The target is ribosomal RNA large subunit methyltransferase H, a bacterial enzyme that methylates ribosomal RNA. The site is a largely helical surface where nonpolar side chains lie alongside arginines and tyrosines, and the binder is a 91-residue helical miniprotein. All structures and binding effects described here are predicted by computation, not measured in a laboratory.

Target sequence: MSLRVDILACGRLRDPPVSELVDRYLARLPWQVRLLEIETGGSGHGERKLAAQAARIRAAAAGAFTIVLDERGEAPASVAFARRLAELVQRGHSRMVFVIGGPDGLPPEVREAADWLLSFGPMTWPHGLVRVMLAEQLYRAASLLAGHPYHRP

Starting binder: SEEELDRDYYRRLIQILLRFIKEGYIEDYAPERGLPVDRARLDALAAELAERYFEVFLERLAEAGGGDAMLRVFASVYEDAEREFFRRASS

Folding the sequences together gives this model.
Amino acid sequence: MSLRVDILACGRLRDPPVSELVDRYLARLPWQVRLLEIETGGSGHGERKLAAQAARIRAAAAGAFTIVLDERGEAPASVAFARRLAELVQRGHSRMVFVIGGPDGLPPEVREAADWLLSFGPMTWPHGLVRVMLAEQLYRAASLLAGHPYHRP
Amino acid sequence: SEEELDRDYYRRLIQILLRFIKEGYIEDYAPERGLPVDRARLDALAAELAERYFEVFLERLAEAGGGDAMLRVFASVYEDAEREFFRRASS
């Protein structure tokens, strides 16, 4: 399955154990995958920082099917998540972008522009942990689509 | 093997979880209550609970029917581990 997956994670994560685990999951994917950190700092504050962040996300996600992680989103089981990804590829989507907010959350316009709003359930998760959880869920989805035993009961 | 690799990944995940719980205690919970912070003690507690809750995670995951329940089981472990950590750290 030919798929390019970009993970746009807002904020810098200076956390080698987290980054190492994310990289190990992503390296096992059969897709062309990368994680990109989106700058959240700047000279402004409040609304200006959010607008600049939104512009960076919009530019990086241009032309891709955009999935935004947000607690308001759908919370599918891993099988349903995997099937949805497969359906999107079948429809001709060759590039997908996953957006993870930083400690201050995401600009509302990013959420509003999402093609798919995705939740990992009702809990509020530390943003660094969300990166690991997404990487694991992507690996699980890829394994399910390939019929590998990773996802077996 | 692939099963051993997955076990190592989940162990690392729970270790990371307990570190985030410890950091939340140090950065928020303890300062809000004027509690002392002994980092060596908290590091040891985090390591102890990571070992125990890794086994709990695996047990709950198996009972729940495997990886389709991963996120739900992980959330349940987070809640229990945080509650125990905060209780013991503040004792």

The binder's first helix runs from target Arg28 past Leu21 to Val18, while its third helix lies against target Met123, Trp125 and Met133. Substitutions always refer to the binder. Each design is built on, and compared with, the reference: the best design so far, initially the starting binder.

## Design 1: D6N, Y9R, M70R

Binder Asp6 forms a salt bridge with target Arg28, Tyr9 lies against target Leu21, Arg24, Tyr25 and Arg28, and Met70 touches target Glu136. Replacing all three brings a large predicted loss.

The binder shifts to a different pose, with Asn6 and Arg9 by target Met123 and Arg70 by target Pro126. Removing an acid and adding positive charges probably suits this arginine-rich site poorly.

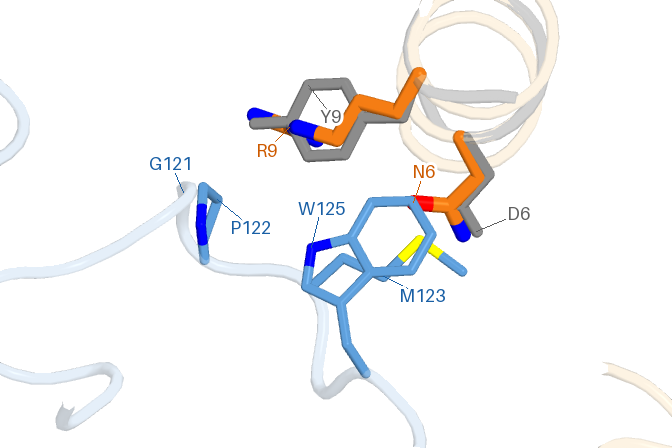
Y9R and D6N near target Pro122, Met123 and Trp125, with the old binder laid onto the new pose (old side chains gray, new ones orange, target residues blue). Throughout, dashed lines are the polar contacts of just the one model drawn; some don't hold up in repeat predictions, and the text doesn't count them.

## Design 2: E2R, L5E

Near the start of the first helix, binder Glu2 only grazes target Arg28 and Tyr139, while Leu5 rests on Arg28. The pair yields a predicted gain and becomes the reference.

Glu5 now forms a salt bridge with target Arg28, and Arg2 hydrogen-bonds to target Tyr139. These polar contacts plausibly outweigh the repulsion between binder Arg2 and target Arg28, though their contributions cannot be separated.

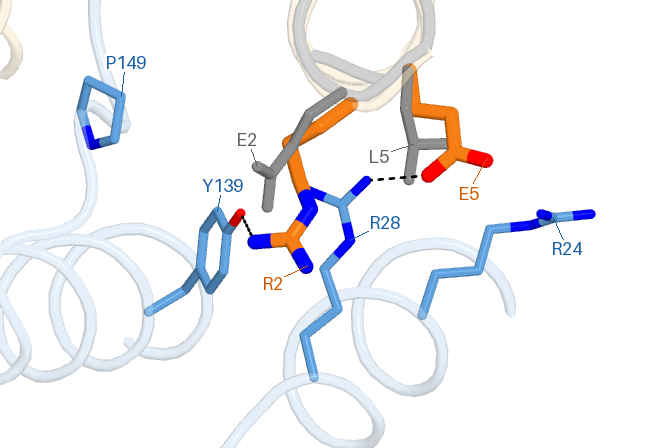
E2R and L5E beside target Arg24, Arg28 and Tyr139.

## Design 3: R12L, I16M

In the first helix, binder Arg12 touches target Leu21 close to the like-charged Arg24, and Ile16 fits against target Pro17, Val18 and Leu21. The result is a large predicted loss.

No reliable binding arrangement emerges. Flexible methionine may fill the patch less well than branched isoleucine, but R12L could equally be responsible.

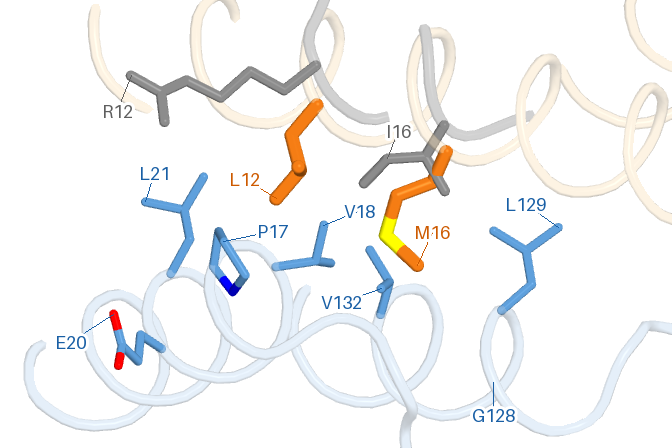
I16M and R12L with target Pro17, Val18, Glu20 and Leu21.

## Design 4: F20N

Binder Phe20, further along that helix, sits among target Val18, Pro126 and Leu129. This substitution alone causes a large predicted loss.

The binder can no longer be placed with confidence. A small polar amide is probably a poor replacement for a ring that covers nonpolar surface.

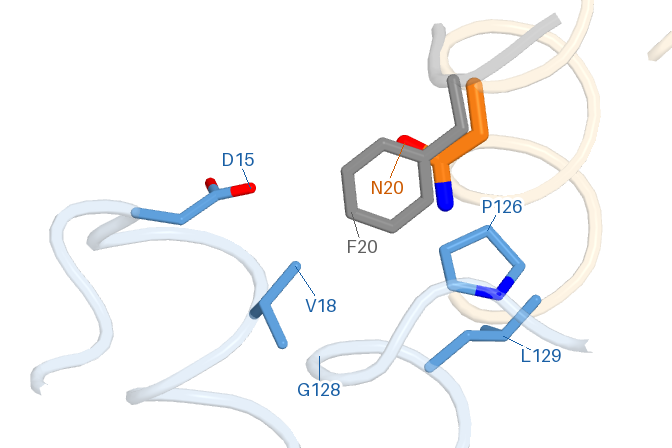
F20N among target Val18, Pro126 and Leu129.

## Design 5: M70D, Y78N, E79I

On the third helix, binder Met70 touches target Glu136, Tyr78 covers target Met123, Trp125 and Pro126, and Glu79 meets Met123. A large predicted loss follows.

The pose becomes uncertain. Asp70 would bring negative charge toward target Glu136, and Asn78 gives up an aromatic ring, so either could contribute.

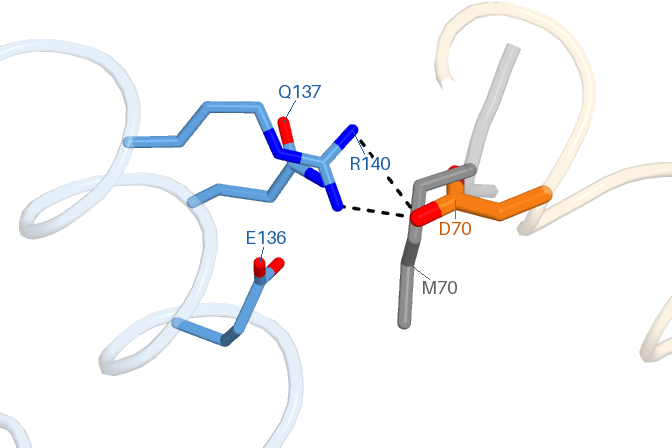
M70D near target Glu136, Gln137 and Arg140.

## Design 6: Y10L

Binder Tyr10, in the first helix, hydrogen-bonds to target Glu136, Arg140 and Tyr150. Exchanging it for leucine gives a predicted gain, and the reference now carries Leu10.

Leucine makes only glancing contact with target Tyr25, Glu136 and Tyr150. Elsewhere, binder Asp6 reaches target Tyr139, and the Gly67–Asp68 loop gains backbone hydrogen bonds with target Ser78 while losing its bond to Arg140. The smaller side chain may let the binder settle better, a reminder that a hydrogen-bonded residue is not necessarily the most favorable one.

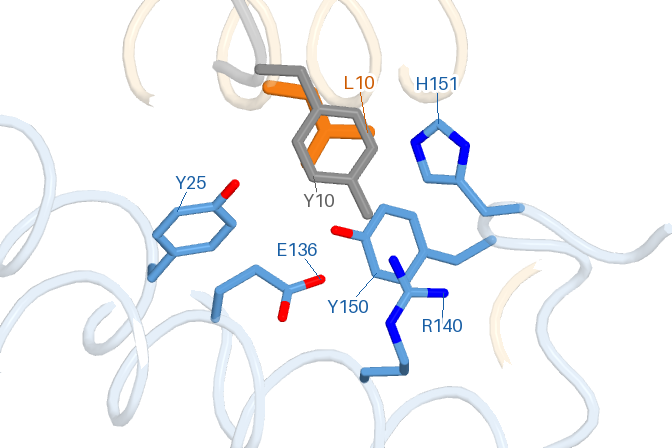
Y10L beside target Tyr25, Glu136, Arg140 and Tyr150.

## Design 7: L17Q, E79R

Binder Leu17, in the first helix, brushes target Leu129, and Glu79, in the third, rests on target Met123. Together the substitutions produce a large predicted loss.

Gln17 presses against target Leu129, while Arg79 hardly reaches Met123. Binder Phe74 loses contact with target Trp125, and Met70 with target Glu136. A polar amide against leucine may be costly, and the third helix appears unsettled.

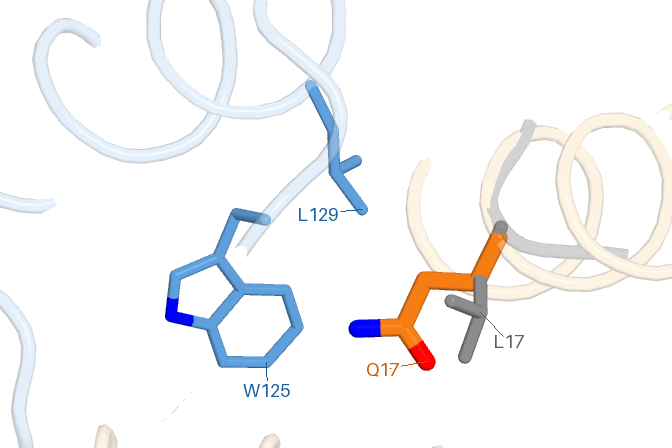
L17Q near target Trp125 and Leu129.

## Design 8: R2N, Y78F

Binder Arg2 hydrogen-bonds to target Tyr139 and touches His148, while Tyr78 lies over target Met123, Trp125 and Pro126. Here the predicted loss is large.

No dependable pose is found. Asparagine lacks arginine's reach and phenylalanine lacks tyrosine's hydroxyl, but the old contacts do not reveal which matters.

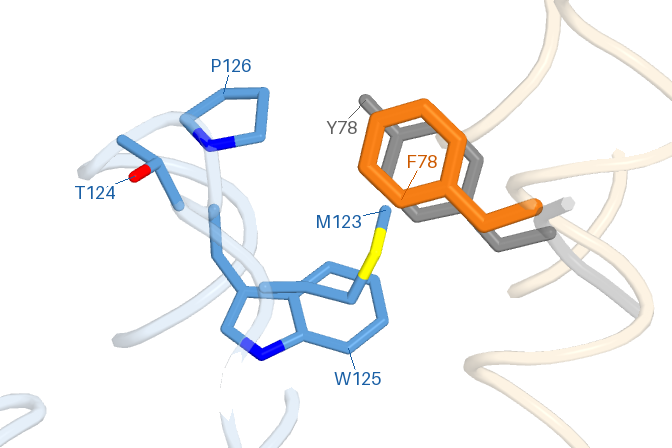
Y78F beside target Met123, Trp125 and Pro126.

## Design 9: A46K

Binder Ala46, in the second helix, has no persistent contact with the target. With lysine there, predicted binding is essentially unchanged, and the reference stands.

Lys46 also stays clear of the target, which likely explains the indifference.

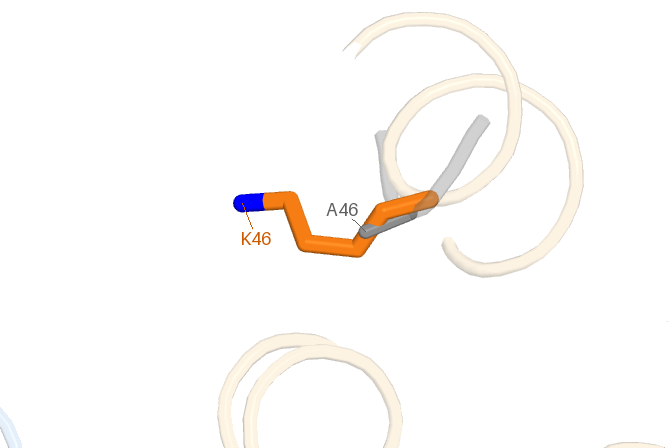
A46K, with no target residue close enough to be drawn.

## Design 10: G65V, D68M, F74V

In the binder's loop, Gly65 skims target Pro153 and Asp68 hydrogen-bonds to the backbone of target Ser78 and Val79. Phe74, in the third helix, contacts target Trp125, Leu129 and Met133. This combination ends in a large predicted loss.

Val65 makes no lasting contact, Met68 moves to target Ala75, Pro76 and Phe120, and Val74 keeps target Trp125 and Met133. Binder Gly67 also loses its hydrogen bonds, so a dislodged loop is a plausible cause.

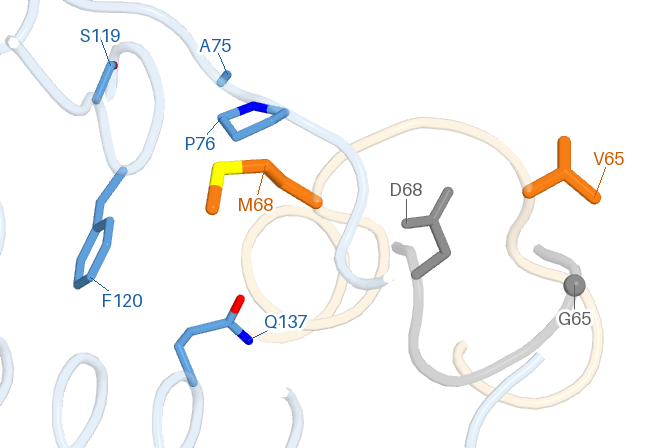
D68M and G65V with target Ala75, Pro76 and Phe120, the old binder laid onto the new pose.

## Design 11: Y9G, A46K, F74L

Binder Tyr9 spreads over target Leu21, Arg24, Tyr25 and Arg28, Ala46 is away from the interface, and Phe74 touches target Trp125, Leu129 and Met133. The outcome is a predicted gain, and all three substitutions enter the reference.

The Gly9 backbone hydrogen-bonds to target Tyr25, Leu74 retains target Trp125 and Met133, and binder Asp8 gains a salt bridge with target Arg24. Less bulk may allow a closer approach. Since A46K was neutral alone, the benefit probably comes from Y9G, F74L or both.

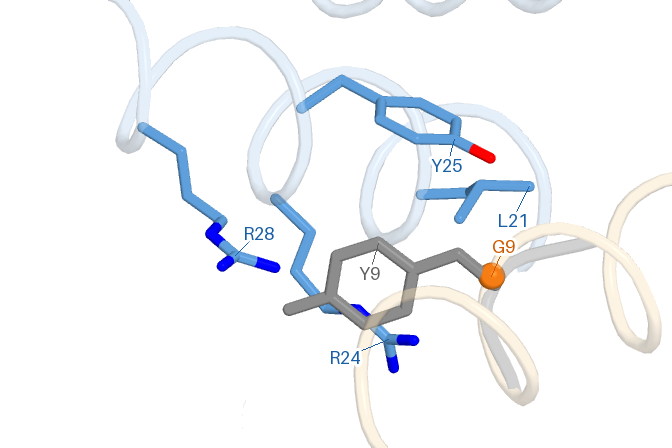
Y9G facing target Leu21, Arg24, Tyr25 and Arg28.

## Design 12: E5Q, L13E, Y78W

Binder Glu5 pairs with target Arg28, Leu13 lies on target Val132 and Glu136, and Tyr78 meets target Met123, Trp125, Pro126 and Leu129. Changing them leads to a large predicted loss.

The binder's placement is unresolved. Gln5 cannot form the salt bridge, Glu13 would face another acid, and Trp78 may be too bulky.

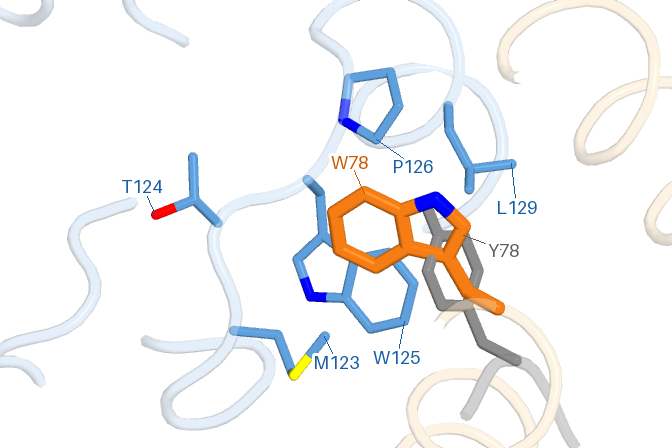
Y78W among target Met123, Trp125, Pro126 and Leu129.

## Design 13: D6Y, L10R, F20W

Along the first helix, binder Asp6 bonds to target Arg28 and Tyr139, Leu10 lightly touches the area around target Arg140, and Phe20 nestles against target Val18, Pro126, Gly128 and Leu129. The design suffers a large predicted loss.

It has no trustworthy pose. The missing salt bridge, repulsion between binder Arg10 and target Arg140, and crowding by Trp20 are all candidate causes.

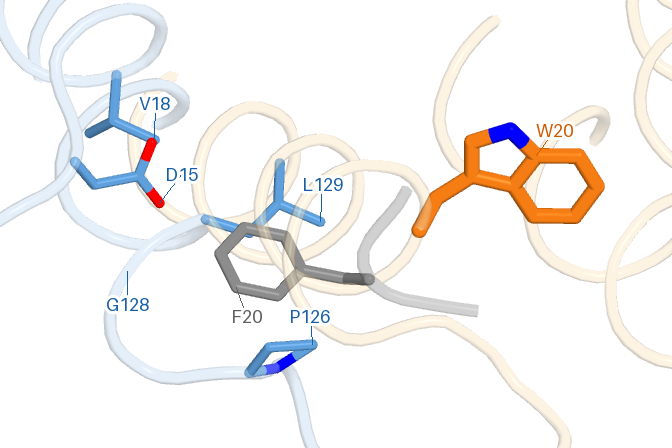
F20W near target Val18, Pro126, Gly128 and Leu129, with the variant laid onto the earlier design's pose.

## Design 14: E5A, I16K

Binder Glu5 holds its salt bridge to target Arg28, and Ile16 contacts target Pro17, Val18 and Leu21. A large loss is predicted for the pair.

A convincing complex does not emerge. Alanine removes the charge pairing, while lysine would place a charge on a nonpolar patch, and both probably hurt.

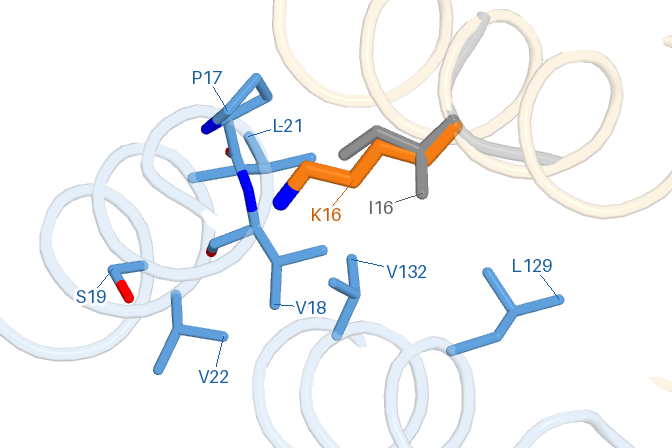
I16K near target Pro17, Val18 and Leu21, with the variant laid onto the earlier design's pose.

## Design 15: R12H

Binder Arg12 leans on target Leu21, near the positive charge of target Arg24. Histidine makes little predicted difference, so the reference keeps arginine.

His12 preserves the Leu21 contact without the like-charge pairing, suggesting that this repulsion costs little.

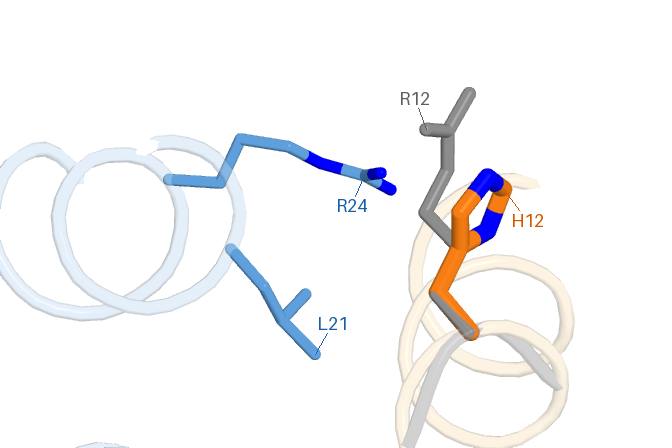
R12H beside target Leu21 and Arg24.

## What the predictions favor

The best design overall is Design 11, which carries E2R, L5E, Y9G, Y10L, A46K and F74L. It shows a large predicted gain over the start, with a confidently modelled interface.

Final binder: SREEEDRDGLRRLIQILLRFIKEGYIEDYAPERGLPVDRARLDALKAELAERYFEVFLERLAEAGGGDAMLRVLASVYEDAEREFFRRASS

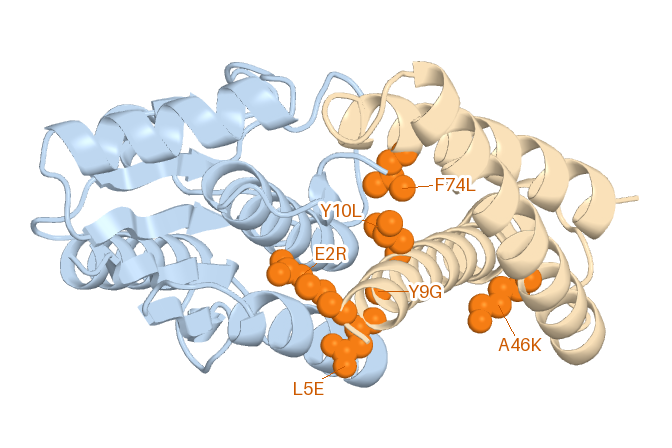
The whole final complex, with the target pale blue, the binder pale orange and the side chains that differ from the start as orange spheres.

On the first helix, the predictions favor acids at binder positions 5, 6 and 8, facing target Arg28 and Arg24, with Arg2 reaching target Tyr139. Glycine at 9 and leucine at 10 appear in place of bulkier tyrosines, and position 12 accepts arginine or histidine. Nonpolar Leu13, Ile16, Leu17 and Phe20 cover the target surface formed by Val18, Leu21, Leu129 and Val132.

In the binder's loop, Gly67 and Asp68 supply hydrogen bonds around target Ser78 and Val79. On the third helix, Met70 meets target Glu136 and Arg140, Leu71 meets target Phe120, and Leu74, Ala75 and Tyr78 surround target Trp125.

The predictions argue against polar or charged replacements on the nonpolar face, removing the acids opposite target Arg28, placing acids beside target Glu136, and disturbing the loop. Only the preferences for Leu10 over tyrosine and Phe20 over asparagine rest on single substitutions; the others are inferred from combined changes and modelled contacts.